Side-chain substitutions in a minibinder against a phage head closure protein

The starting design was a 63-residue minibinder that laid two helices and its N-terminal loop against a site formed mostly by the strands of its target, a phage head closure protein from Bacillota. All structures and binding changes described here came from computation, and none was measured experimentally.

Target sequence: MFNKIIQLISIIYSKDSIGQQIKDYSYRKVYAKQKSIPQSEFFSAGQTDIKPSTVFIIRTGEYKGETMLLYNGVKYSIYRVYNTKNEMTEIYCEVRKGDK

Starting binder sequence: GNLSNFGMTPEQYARRLELLARLAPQGDPDVKYEYAFLKRQARQQSPAFRREMEEYLRRFAAQ

Modelled complex:
């Protein structure tokens, strides 16, 4: 059941009318299903500096290449994305270190 | 299918890295974070993806 709400976050860079760099944020609320990190993912991540925290499942059309999300006030980095055969996208998250 | 390149082609990934490399010295924490993050994620791409991306990065650095 897709009963969780997450906000997918993108950082967008553009230039204003005089050529100065502007940074903007895009936030999109989507419904998600939350599941536990599978044991195989902990094993794979143990070969890197990634510390898996949670997995969210969303419908494939909802994912637009975001690298971060917000859930229950916590920012996560999206370190792995996988489209399944059933039109669902699995989003593997680690807690974002540092402020903001 | 695997989307751990965040839907970007090697050229798009390289352009994003080049932009972040230019902006990060200005000190914005989100820019610095994204730059370090995408560099880490690039190391986990396929060898073919990495080779093509690095070709674009080298091209951008030469101009």
């Amino acid at each position: 059941m897709f009963n969780k709400i997450i906000q997918l976050i993108s950082i967008i860079y553009s230039k204003d009318s005089i050529g100065q760099q502007i940074k903007d944020y895009s936030y999109r609320k989507v419904y998600a299903k939350q599941k536990s990190i599978p044991q195989s993912e902990f094993f794979s991540a143990g070969q890197t500096d990634i510390k898996p925290s949670t997995v969210f499942i969303i419908r494939t059309g909802e994912y637009k290449g975001e690298t971060m999300l917000l859930y229950n006030g916590v920012k996560y980095s999206i370190y792995r994305v996988y489209n399944t055969k059933n039109e669902m996208t699995e989003i593997y998250c680690e807690v974002r270190k540092g402020d903001k | 299918g695997n989307l751990s390149n965040f839907g970007m082609t090697p050229e798009q990934y390289a352009r994003r890295l080049e932009l972040l490399a230019r902006l990060a010295p200005q000190g914005d924490p989100d820019v610095k974070y994204e730059y370090a993050f995408l560099k880490r994620q690039a190391r986990q791409q396929s060898p073919a993806f990495r080779r093509e991306m690095e070709e674009y990065l080298r091209r951008f650095a030469a101009q």

Binder residues R16, L19, L20 and L23 of helix 1, together with V31 and E34 of helix 2, surrounded the target's Y13. Nearby, the binder's D28 and D30 formed salt bridges with target K23, and D30 also reached target Y25 and R96. Further along helix 2, Y33, F37, R40 and Q41 met a surface that included target residues S77 to Y79 and E94. The N-terminal loop ran beside the target's V81 and N83 and placed F6 against target G65 and T67. Each mutant carried a single mutation and was compared with the current lead, the best design up to that point.

The R16Q mutation on helix 1 made the modelled interaction far weaker. The arginine had hydrogen-bonded to the backbone of target I11 and lain against target Y13, whereas the mutant could not be placed on the target with confidence. Glutamine is shorter and uncharged, and it may have been unable to serve both partners at once.

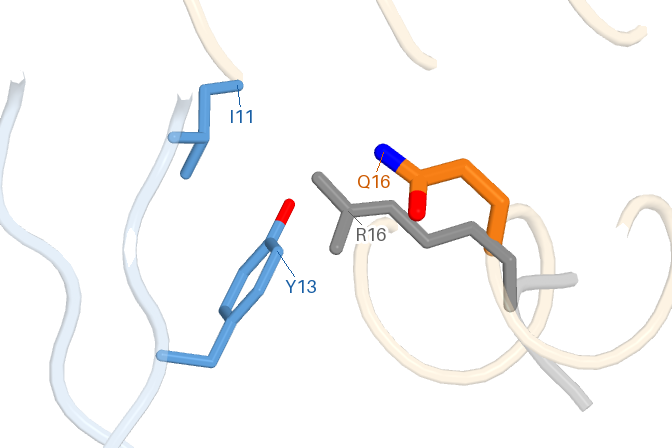
R16Q is shown with target I11 and Y13, with the old side chain gray, the new one orange and target residues blue, as in all close-ups. Each close-up shows one of several predicted models, with close polar atoms joined by dashes; the description keeps to bonds found in a majority of the models.

With Y33E on helix 2, predicted affinity was essentially unchanged. Glutamate kept the tyrosine's hydrogen bond to target S77 and replaced its packing against target R96 with a salt bridge. The binder shifted, and its F37 left target S77 and I78, so gains and losses may have cancelled. The starting design remained the current lead.

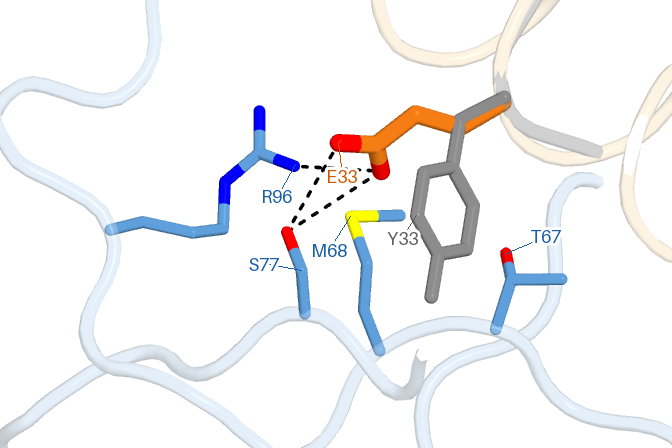
Y33E is shown with target T67, M68, S77 and R96, the old binder laid onto the new pose.

Predicted affinity rose with D28E, in the loop between the helices. Both acids formed a salt bridge with target K23, but with glutamate the binder settled differently. Its D30 gave up a salt bridge with target R96 and came against target I11, while its F6 moved from target T67 to Y63. The extra methylene plausibly let the K23 pairing hold in a more favorable pose. This mutant became the current lead.

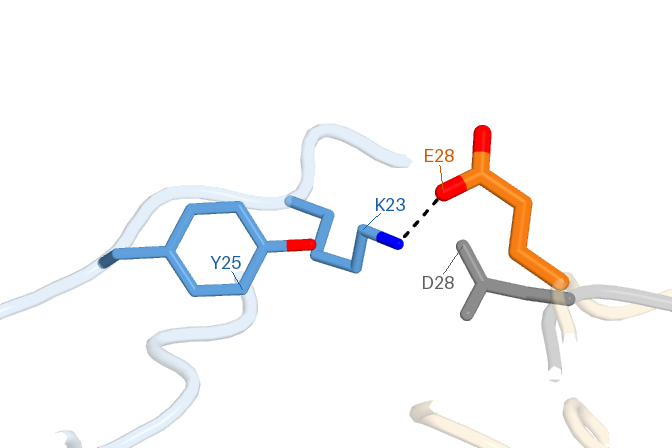
D28E is shown with target K23 and Y25, the old binder laid onto the new pose.

The L23F mutation on helix 1 probably weakened the modelled interaction. Phenylalanine touched target Y13 and Q21 just as leucine had, although a hydrogen bond between binder Y33 and target E94 disappeared elsewhere. The larger ring found no new partner, and the local contacts offered no clear explanation.

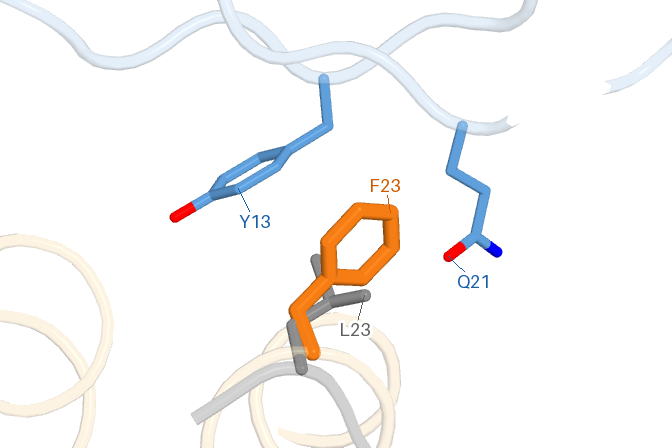
L23F is shown with target Y13 and Q21.

The L20P mutant, also altered in helix 1, was predicted to bind much worse. Proline still touched target Y13, but the binder's R16, one turn away, lost its hold on both target I11 and Y13. Proline lacks the amide hydrogen needed for helical hydrogen bonding, so it likely distorted the segment that positioned the arginine.

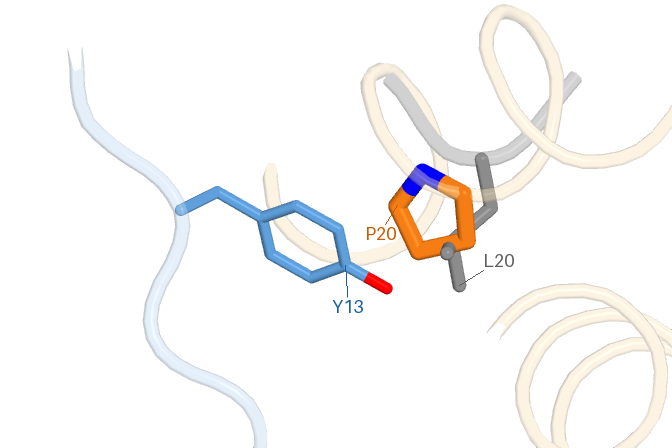
L20P is shown with target Y13.

Introducing E34Q into helix 2 caused a steep fall in predicted affinity. The glutamate had hydrogen-bonded to target Y13 and rested against target T67, and the mutant had no reliable binding pose. Because glutamine is nearly the same size, the result suggested a need for the carboxylate itself.

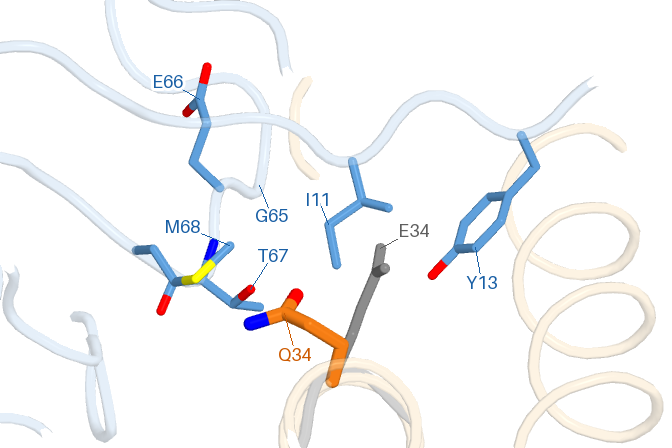
E34Q is shown on the earlier design's pose, with target I11, Y13, G65, E66, T67 and M68.

The P29S mutation, at the start of helix 2, strengthened the modelled interaction. Proline had made no consistent contact with the target, and serine only grazed target R96. Meanwhile, the binder's Y33 gained packing against target Y79, losing its contact with target T67 and a hydrogen bond to the backbone of target I78. The benefit may have been indirect, with a less constrained backbone letting the helix seat better. The current lead now carried both D28E and P29S.

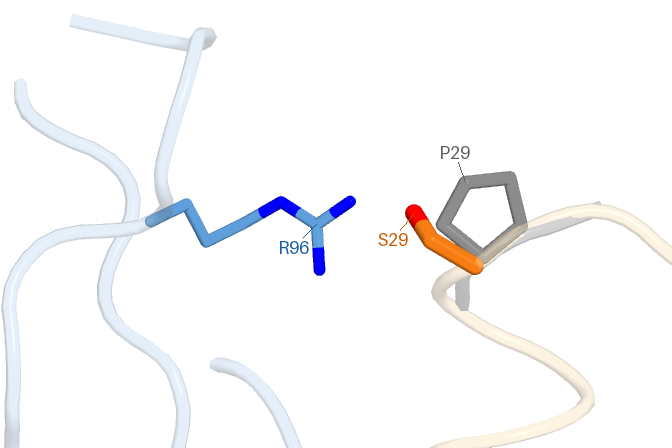
P29S is shown with target R96.

Predicted affinity dropped sharply with E28D, which restored the original loop residue. Aspartate still paired with target K23, but the pose moved back toward the starting arrangement. Binder D30 left target I11 and rejoined R96, and binder F6 left target Y63 and K64 for T67. This mirrored the earlier result and suggested that the length of the acid mattered through the pose it allowed.

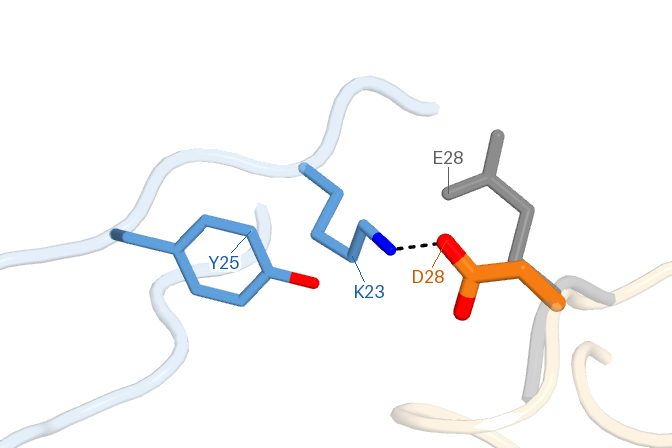
E28D is shown with target K23 and Y25, the old binder laid onto the new pose.

The L23Q mutation was expected to hurt binding severely. Glutamine lay against the same target residues as leucine, Y13 and Q21, so the contacts alone did not account for the loss. A polar amide is presumably a poor cover for the tyrosine ring. Taken with L23F, this pointed to a preference for a nonpolar side chain of about leucine's size.

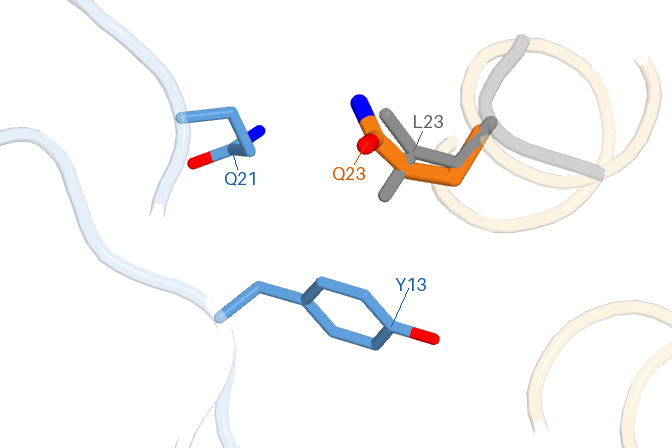
L23Q is shown with target Y13 and Q21.

In the N-terminal loop, F6Y lowered predicted affinity. Tyrosine kept phenylalanine's contacts with target Y63, K64 and G65, and binder S29 even gained a hydrogen bond to target R96. These contacts did not explain the decline, although the added hydroxyl may have been costly to shield from water without a partner.

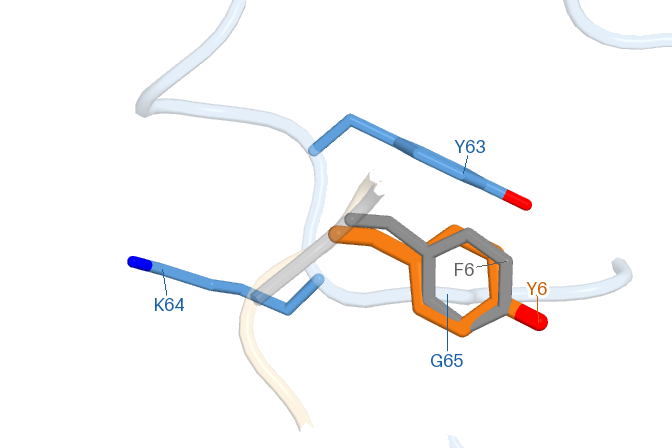
F6Y is shown with target Y63, K64 and G65.

The modelled interaction became weaker with F6L. Leucine reached target Y63 but no longer touched K64 or G65. A branched aliphatic side chain apparently could not cover this target loop as broadly as a flat ring.

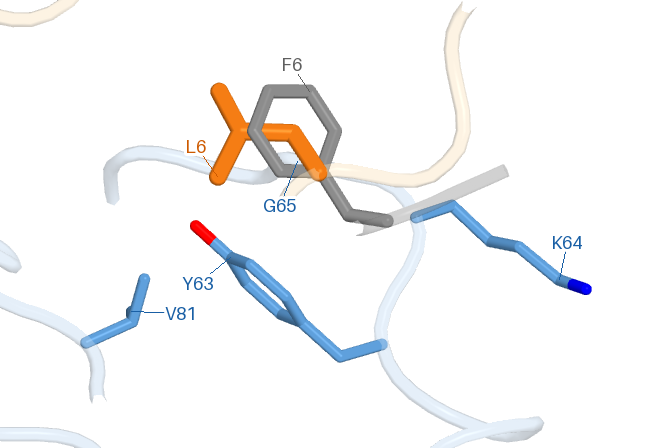
F6L is shown with target Y63, K64, G65 and V81.

The E34Y mutant was predicted to bind far worse. In the current lead, the glutamate's steady contact was its packing against target T67, and with tyrosine no dependable pose emerged. The mutation removed the charge as well as adding bulk, and either could have been responsible.

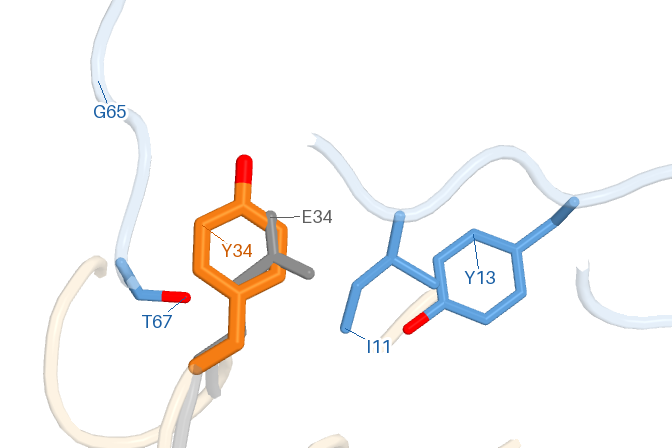
E34Y is shown on the earlier design's pose, with target I11, Y13, G65 and T67.

Predicted affinity fell with F6E. Glutamate touched target Y63 and G65 but lost K64, despite that lysine's opposite charge. Elsewhere, binder Y33 moved away from target Y79 and E94 toward T67 and I78. Together, the substitutions at position 6 suggested that this target loop was best matched by an entirely nonpolar aromatic ring.

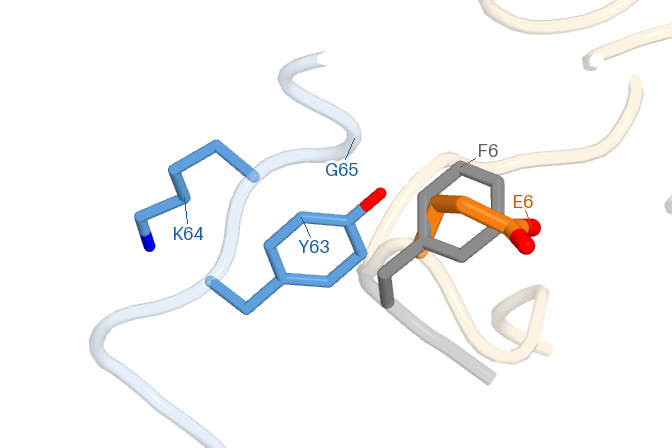
F6E is shown with target Y63, K64 and G65.

The E34T mutation greatly weakened the modelled interaction. Where glutamate had rested on target T67, threonine left the binder without a well-defined position. Threonine is short and less suited to helices, but it also shared with glutamine and tyrosine the absence of a negative charge.

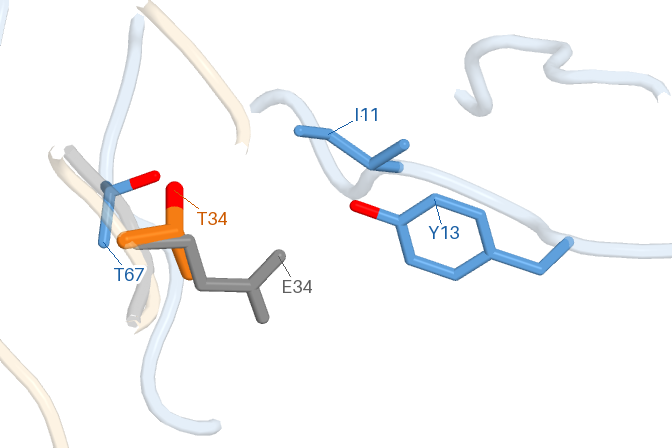
E34T is shown on the earlier design's pose, with target I11, Y13 and T67.

A large fall in predicted affinity followed V31M on helix 2. Valine had been one of the side chains enclosing target Y13, and the methionine mutant could not be docked with confidence. The longer side chain may have overfilled a space suited to a compact residue.

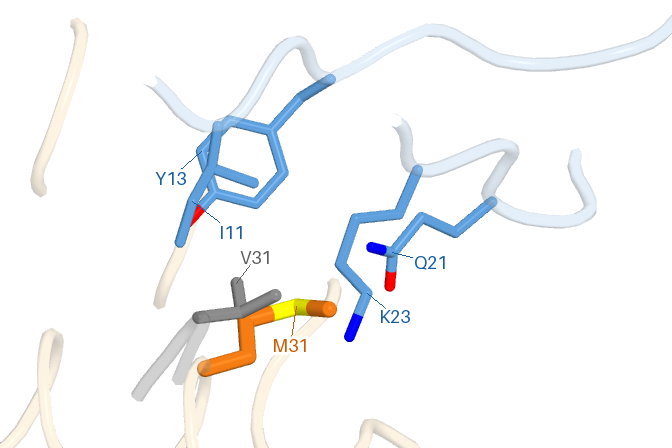
V31M is shown with target I11, Y13, Q21 and K23.

When E34Q was made again, now in the presence of S29, the mutant was predicted to bind much worse. Once more no trustworthy pose was obtained. The glutamate's packing against target T67 seemed too modest to explain such sensitivity, but neutral replacements of similar, larger and smaller size had all behaved alike, making the carboxylate the likeliest requirement.

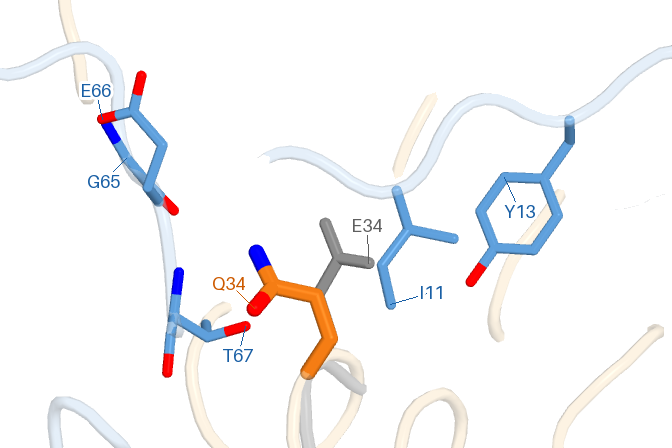
E34Q is shown on the earlier design's pose, with target I11, Y13, G65, E66 and T67.

The N5S mutation in the N-terminal loop was expected to hurt binding. The backbone of the asparagine had hydrogen-bonded to target N83, whereas serine kept no stable contact. Since serine offers the same backbone groups, asparagine may have helped by favoring the loop shape that presented them.

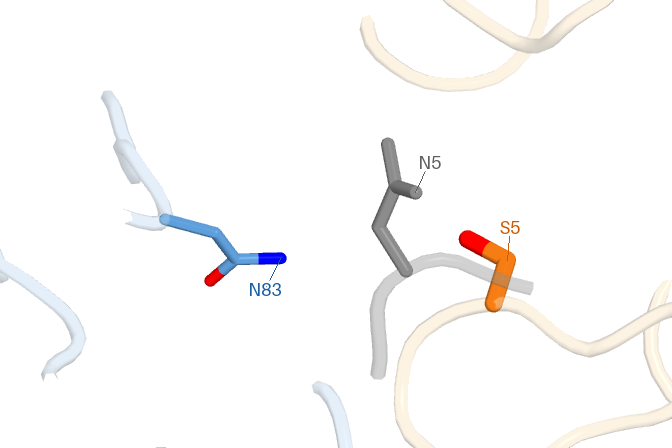
N5S is shown with target N83.

With F37D on helix 2, the modelled interaction weakened. Phenylalanine had packed against target T67 and Y79, while aspartate hydrogen-bonded to target S77 and sat close to the like charge of target E94. The binder shifted, regaining contacts through G1 and L3 but pulling F6 off target Y63, K64 and G65. Lost packing and charge repulsion probably outweighed the new hydrogen bonds.

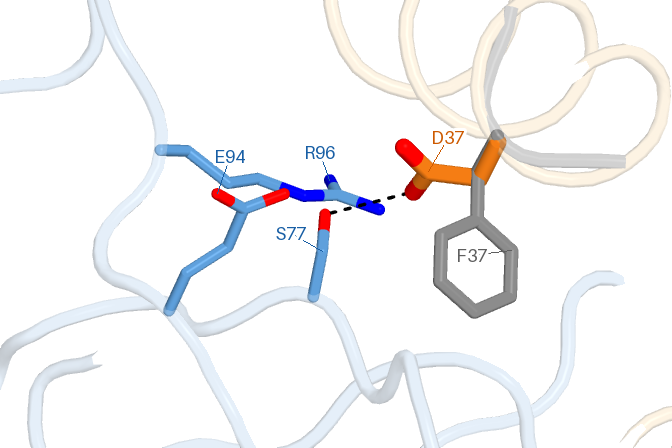
F37D is shown with target S77, E94 and R96, the old binder laid onto the new pose.

The Y33R mutation reduced predicted affinity markedly. Tyrosine had lain along target S77, I78 and Y79 and hydrogen-bonded to target E94. Arginine gave up these contacts and formed a salt bridge with target D99, but it also pressed against the positively charged target R96. Glutamate had been tolerated here in the starting design, which suggested that the sign of the charge contributed to the loss.

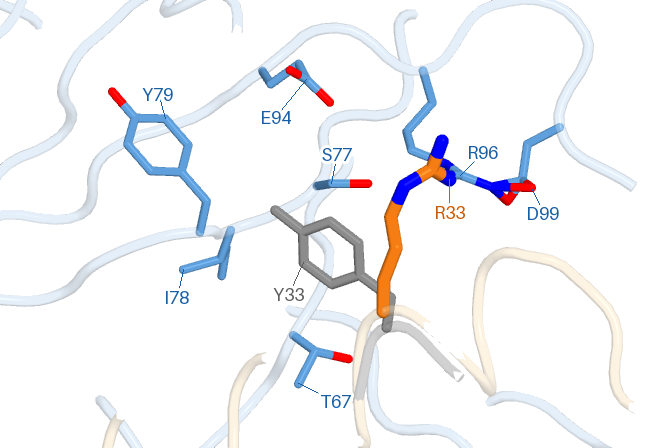
Y33R is shown with target T67, S77, I78, Y79, E94, R96 and D99.

The best design overall combined D28E and P29S. It had a confidently modelled interface and was predicted to bind far better than the starting design.

Final binder sequence: GNLSNFGMTPEQYARRLELLARLAPQGESDVKYEYAFLKRQARQQSPAFRREMEEYLRRFAAQ

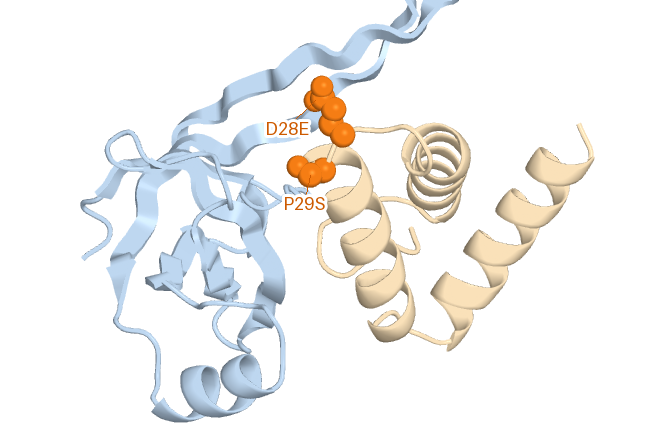
The whole final complex is shown with the target pale blue, the binder pale orange and the side chains that differ from the start as orange spheres.

For this target, the predictions favored a close-fitting enclosure of its Y13, built from binder L19, L20, L23 and a compact V31, with R16 also reaching the backbone of target I11. They favored glutamate at binder position 34, beside target T67, and glutamate over aspartate at position 28, which paired with target K23 alongside binder D30. Serine was preferred to proline at position 29. Aromatic side chains carried much of the remaining interface, with binder F6 on the target loop from Y63 to G65, Y33 along target S77 to Y79, and F37 against target T67 and Y79. Asparagine was preferred to serine at binder position 5, near target N83.

The predictions argued against a neutral residue at binder position 34, a shorter, uncharged one at 16, proline at 20, a polar amide at 23, and extra bulk at 31 and probably at 23. They also disfavored a positive charge at position 33 near target R96, an acid at 37 near target E94, and each replacement tried for F6. A new salt bridge or hydrogen bond was not enough by itself to raise predicted affinity, and the favored mutations were small ones that appeared to improve how the existing interface was seated.